Designing a minibinder against a plant acyl carrier protein

The binder covers a mostly helical surface of an acyl carrier protein from flowering plants, where exposed hydrophobic side chains lie among aspartates and glutamates.

Target sequence: MSSTFASSPLPMTLQCTSSMRNKSTTLYLHNNLSAKAQPETLEVVQEIIAKQLSLEQSAVIPQTKFSDLGADSLDTVEIMMALEEKFGVSIGEGGAEGISTVQDAADLIEKVKASSAS

Starting minibinder, 93 residues: SWERRAERRFLRKVRRLERRIDRFRRRVERRLRRKARRNPGEAPALRARFEAIVAEARDFFRRVYRNPGSPGAREEFRDLRAQFRDVLREIYQ

The target's L74, V77 and M81 form a hydrophobic strip, bordered by its acidic D72, D75, E78, E84 and E85. The binder faces this surface with helix 1, including R20, R23, F24, R27 and R30, and helix 3, including R81, F84, R85, L88, R89 and Y92.

All structures and effects on binding here are computed by a model, not measured. Each variant is compared with the template, the best design so far, and every swap is in the binder.

The first variant, R81N with L88E, is predicted to bind far worse. In the template, binder R81 forms salt bridges with target D72 and D75, while binder L88 rests on target V77 and M81. The variant cannot be placed reliably, plausibly because it gives up a positive charge and brings a carboxylate to a hydrophobic patch.

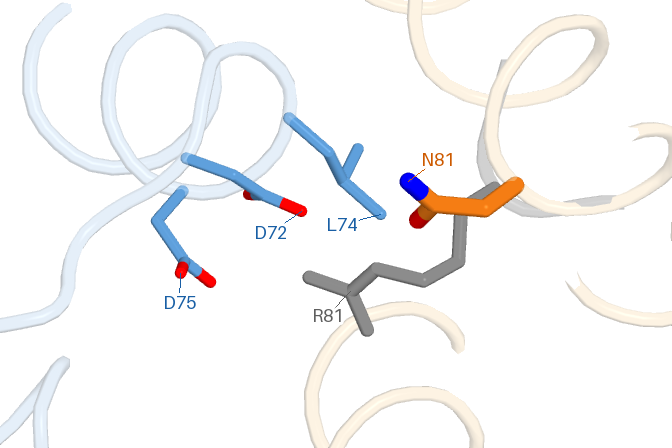
R81N beside target D72, L74 and D75, with the old side chain gray, the new one orange and target residues blue. Dashes in these pictures mark polar contacts in a single prediction; only those that persist from model to model count as bonds in the text.

F84L with L88I leaves predicted affinity about the same. Binder position 84 still touches target L74, and position 88 still covers target V77 and M81. These helix 3 sites seem to tolerate some reshaping of their hydrophobic side chains. The template stays.

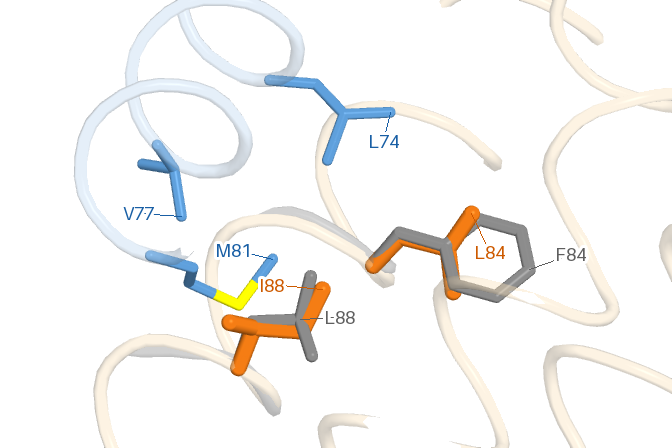
L88I and F84L with target L74, V77 and M81.

With F24N and R81K, predicted affinity rises, and this variant becomes the template. Binder N24 gives up the ring's contact with target L74 but hydrogen-bonds to target E78, perhaps a better match for that carboxylate. Binder K81 keeps the salt bridge to target D72, while target D75 pairs with binder R16 instead. The swaps' contributions cannot be separated.

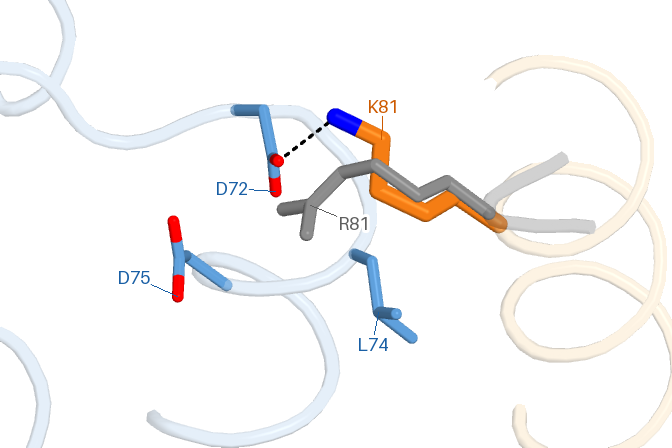
R81K with target D72, L74 and D75.

R31M with L88R is expected to hurt badly. Binder R31 only grazes target E84 in the template, whereas binder L88 sits against target M81. No dependable complex emerges, but a charge on the hydrophobic strip is the likelier problem, even a positive one on this acidic surface.

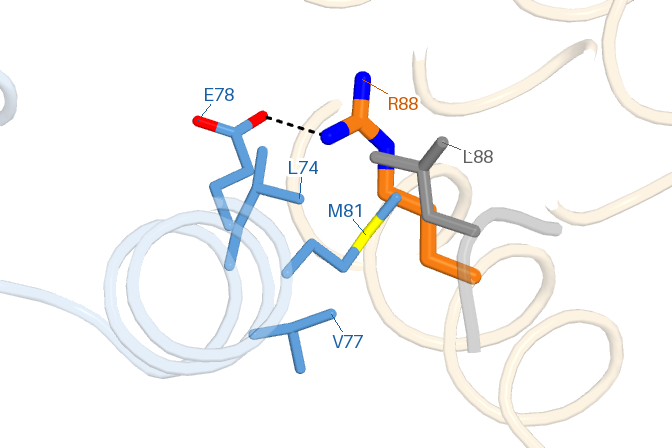
L88R with target L74, V77, E78 and M81.

The variant carrying N24L and R85H is expected to be a weaker binder. Binder L24 still touches target E78 but cannot hydrogen-bond to it through its side chain. On helix 3, H85 loses arginine's hydrogen bond to target S73 and shifts from target L74 to V77. Either lost bond could explain the decline.

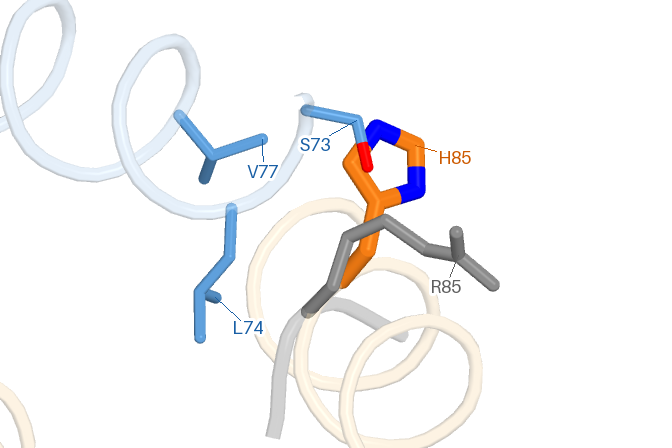
R85H with target S73, L74 and V77.

Together, L17F, R30Y and F84K lower predicted affinity. Binder F17 settles closer to target L74, and binder K84 adds a salt bridge to target E78, but Y30 loses the bridge to target E85. That loss, or the cost of putting a charge beside target L74, may outweigh the new contacts.

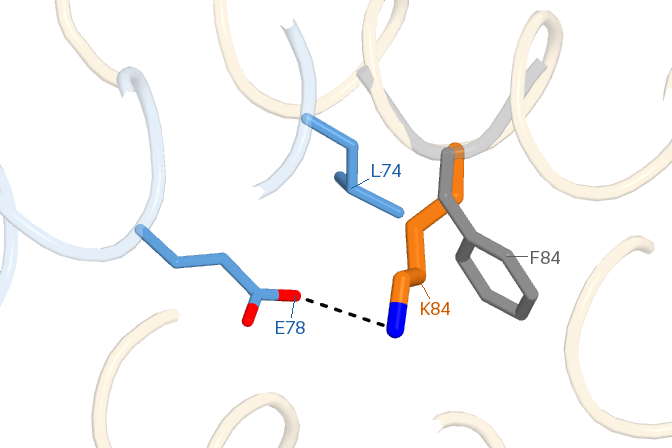
F84K with target L74 and E78.

With R16F and R85M, predicted affinity falls sharply. In the template, binder R16 pairs with target D75 and hydrogen-bonds to the backbone of target Q52, while binder R85 hydrogen-bonds to target S73. The variant's position is uncertain, but neither new side chain supplies arginine's charge or hydrogen-bond donors.

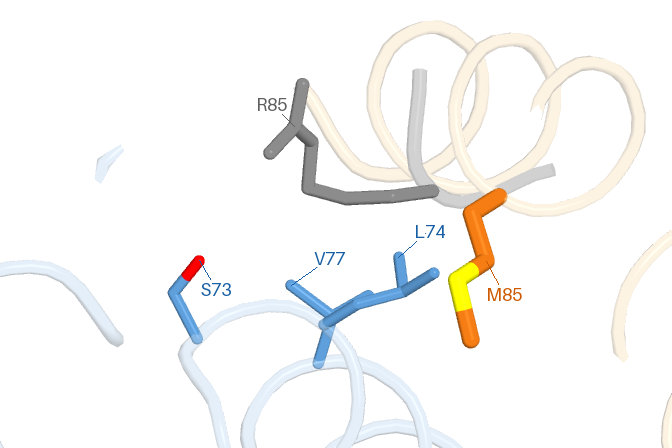
R85M with target S73, L74 and V77.

R23M with L88V is predicted to bind much worse. Binder M23 abandons arginine's hydrogen bond to target Q52 and salt bridge to target E78. The smaller V88 still reaches target M81 and adds L74, yet binder R85 loses its bond to target S73. In this template, the polar losses may matter more than the altered packing.

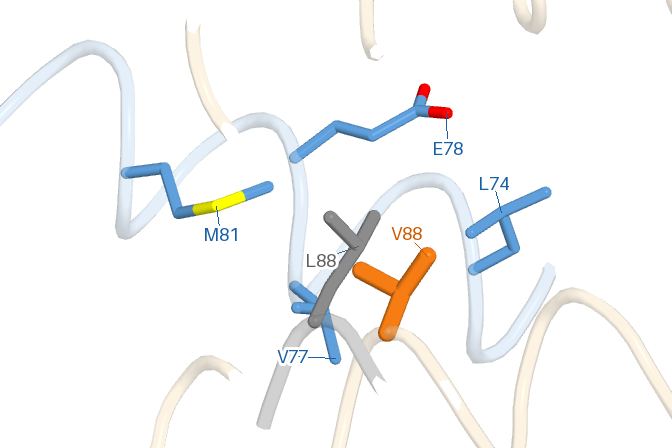
L88V with target L74, V77, E78 and M81.

Combining R23N and K81E is expected to hurt greatly. Neither new residue holds a lasting contact, so their salt bridges to target E78 and D72 disappear. Glutamate at binder position 81 probably also repels the aspartate that lysine attracts.

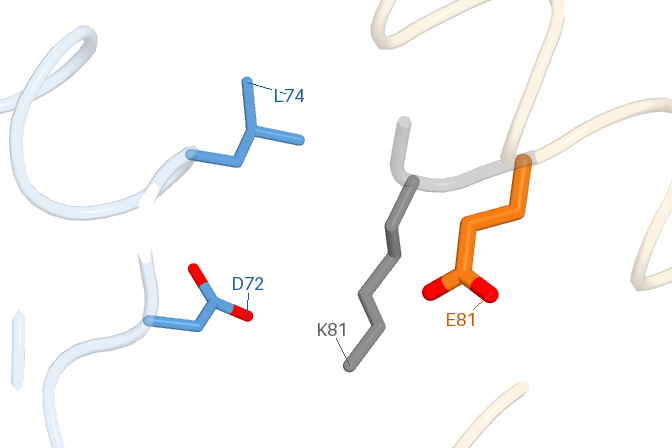
K81E with target D72 and L74.

The variant with L17H, V87L and L88Y is predicted to bind better and becomes the template. Where leucine meets only target M81, binder Y88 spreads across target L74, V77, E78 and M81. Binder H17 also leans on target L74, while L87 makes no steady contact. Broader coverage by tyrosine is an appealing explanation, though that swap is not tested alone.

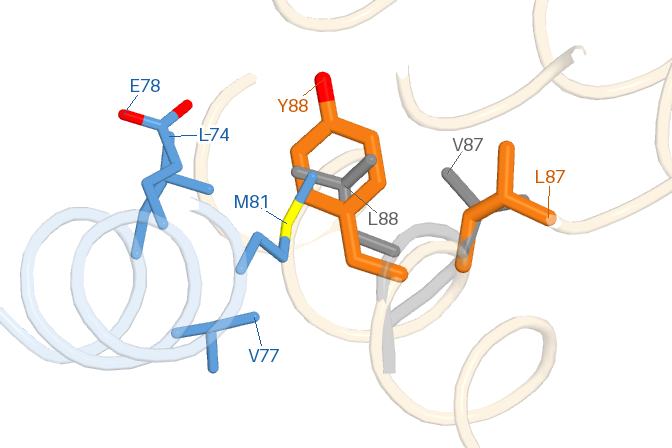
L88Y and V87L with target L74, V77, E78 and M81.

R27Y, R31L and Y88L give what is expected to be a far weaker binder. Binder Y27 trades the salt bridge to target E85 for a hydrogen bond to target E84, and L31 loses a faint contact with target S90. The restored L88 only skims the strip. Lost charge pairing and thinner packing probably both contribute.

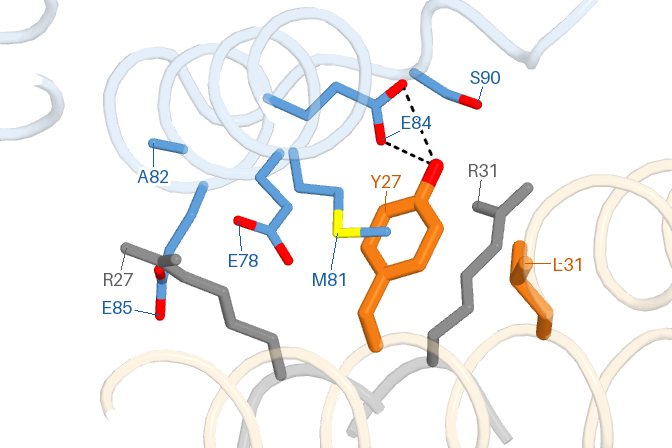
R27Y and R31L with target E78, M81, A82, E84, E85 and S90.

R16N with H17M makes no clear difference to predicted binding, so neither is kept. Binder N16 preserves the hydrogen bond that arginine now makes to target S54, while M17 only brushes target L74. Binder R20 also loses its bridge to target D75, apparently at little net cost.

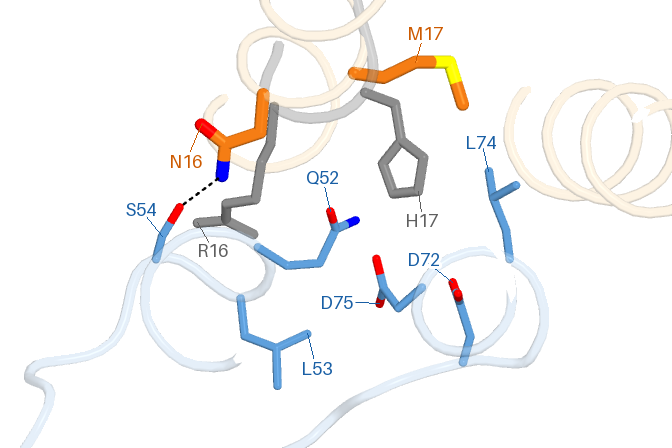
R16N and H17M with target Q52, L53, S54, D72, L74 and D75.

After N24K and K81S, predicted affinity falls. Binder K24 gains a salt bridge to target E78, but binder R20 loses its bridges to target D75 and E78. Binder S81 still touches target L74 without pairing with target D72. The new charge pair seems not to repay those lost.

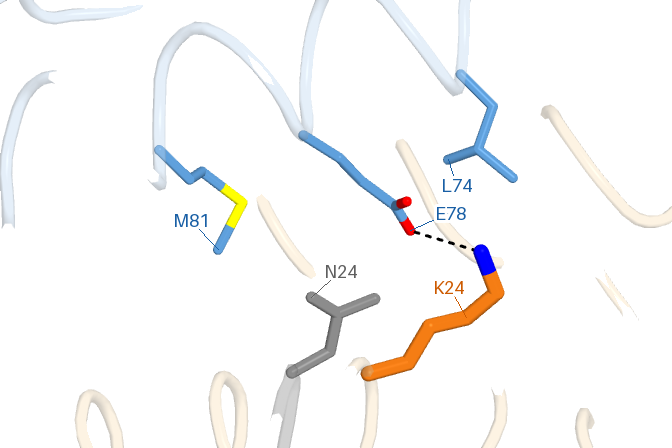
N24K with target L74, E78 and M81.

R20L with R23G is expected to help, and both swaps enter the template. Binder R23 already lacks a steady contact by this point, and L20 gives up arginine's bridges to target D75 and E78. Elsewhere on helix 1, R16 regains its bond to the backbone of target Q52, and R26 replaces R30 in pairing with target E85. The helix may sit more favorably, but the swapped residues' own contacts do not explain the gain.

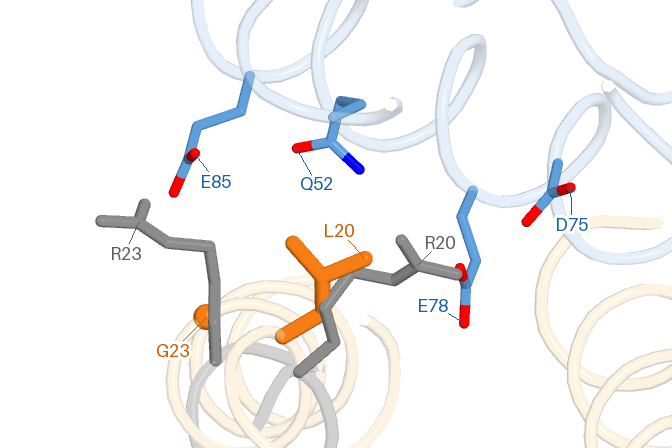
R20L and R23G with target Q52, D75, E78 and E85.

With H17Y, R27K and K81Y, the design is predicted to bind far worse. In the template, binder H17 hydrogen-bonds to target D75, R27 lies along target M81 and A82 while pairing with E85, and K81 pairs with target D72. Without a trustworthy complex the cause is unclear, though tyrosine cannot replace lysine's charge.

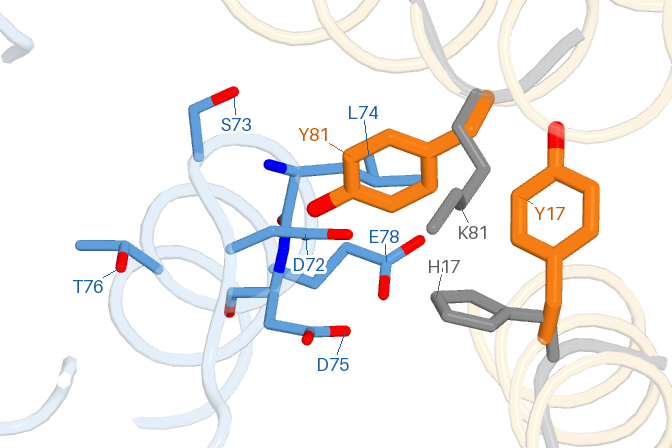
K81Y and H17Y with target D72, S73, L74, D75, T76 and E78.

R27E with K81F sends predicted affinity steeply down. These swaps remove positive partners of target E85 and D72, and the model finds no convincing placement. Glutamate at binder position 27 would likely be repelled by the acids around it.

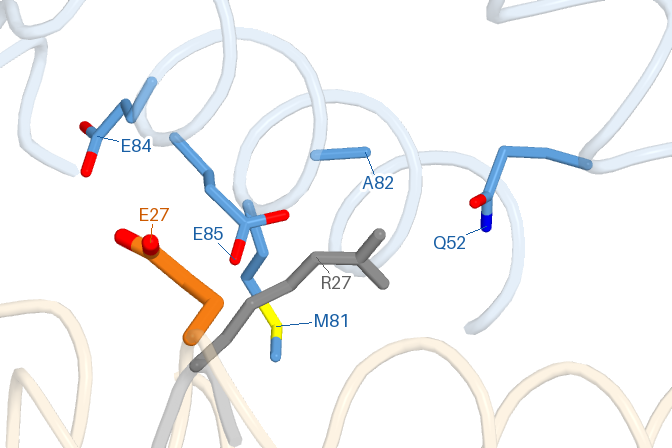
R27E with target Q52, M81, A82, E84 and E85.

L20E with V28A is expected to bind worse. Binder E20 loses leucine's light touch on target E78, and A28 loses valine's on target M81. Binder R30 and R31 gain salt bridges, so the contacts explain little, although repulsion between binder E20 and target E78 is possible.

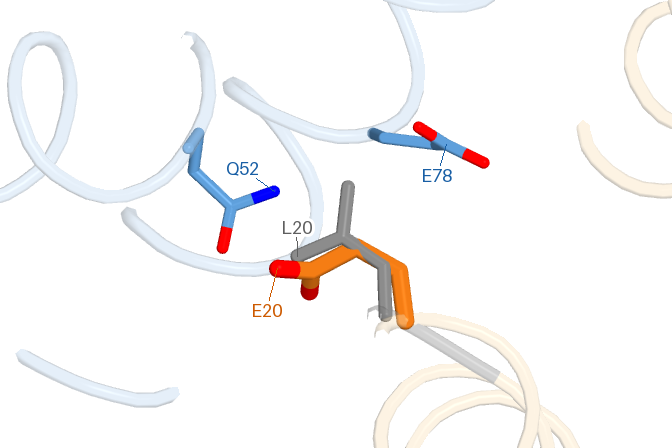
L20E with target Q52 and E78.

Y88H with R89W is expected to hurt. Binder H88 keeps target V77 and M81 but no longer reaches target L74 or E78, while W89 rests on target E93 as arginine does. Reduced coverage by the smaller ring is a plausible cause.

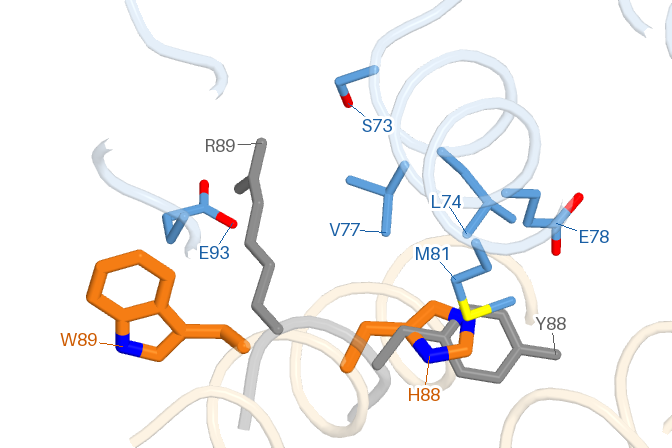
Y88H and R89W with target S73, L74, V77, E78, M81 and E93.

The best design carries L17H, R20L, R23G, F24N, R81K, V87L and L88Y. It is predicted to bind far better than the start, with a confidently modelled interface.

Final sequence: SWERRAERRFLRKVRRHERLIDGNRRRVERRLRRKARRNPGEAPALRARFEAIVAEARDFFRRVYRNPGSPGAREEFRDLKAQFRDLYREIYQ

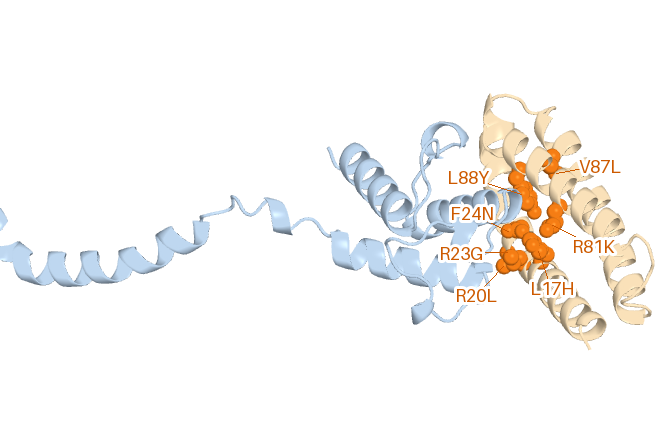
The whole final complex, with the target pale blue, the binder pale orange and side chains that differ from the start as orange spheres.

The predictions favor a binder that covers the target's hydrophobic strip and meets the surrounding acids with well-placed positive charges. Because every variant combines swaps, each positional preference is an inference. At the center, binder position 88 appears best served by tyrosine, flanked by phenylalanine or leucine at 84 against target L74 and by the unchanged Y92 against target M81. At the edges, the favored pairs are binder K81 with target D72 and binder R27 with target E85. Hydrogen bonds complete the fit, from binder R16, H17, N24 and R85 to target Q52, D75, E78 and S73, respectively.

The predictions disfavor variants with a charged or small side chain at binder position 88, no positive charge at 81, a replacement for arginine at 27 or 85, or glutamate at 20. They do not simply reward more positive charge, since the best design sheds the arginines at 20 and 23 while keeping basic side chains at both ends of the hydrophobic strip.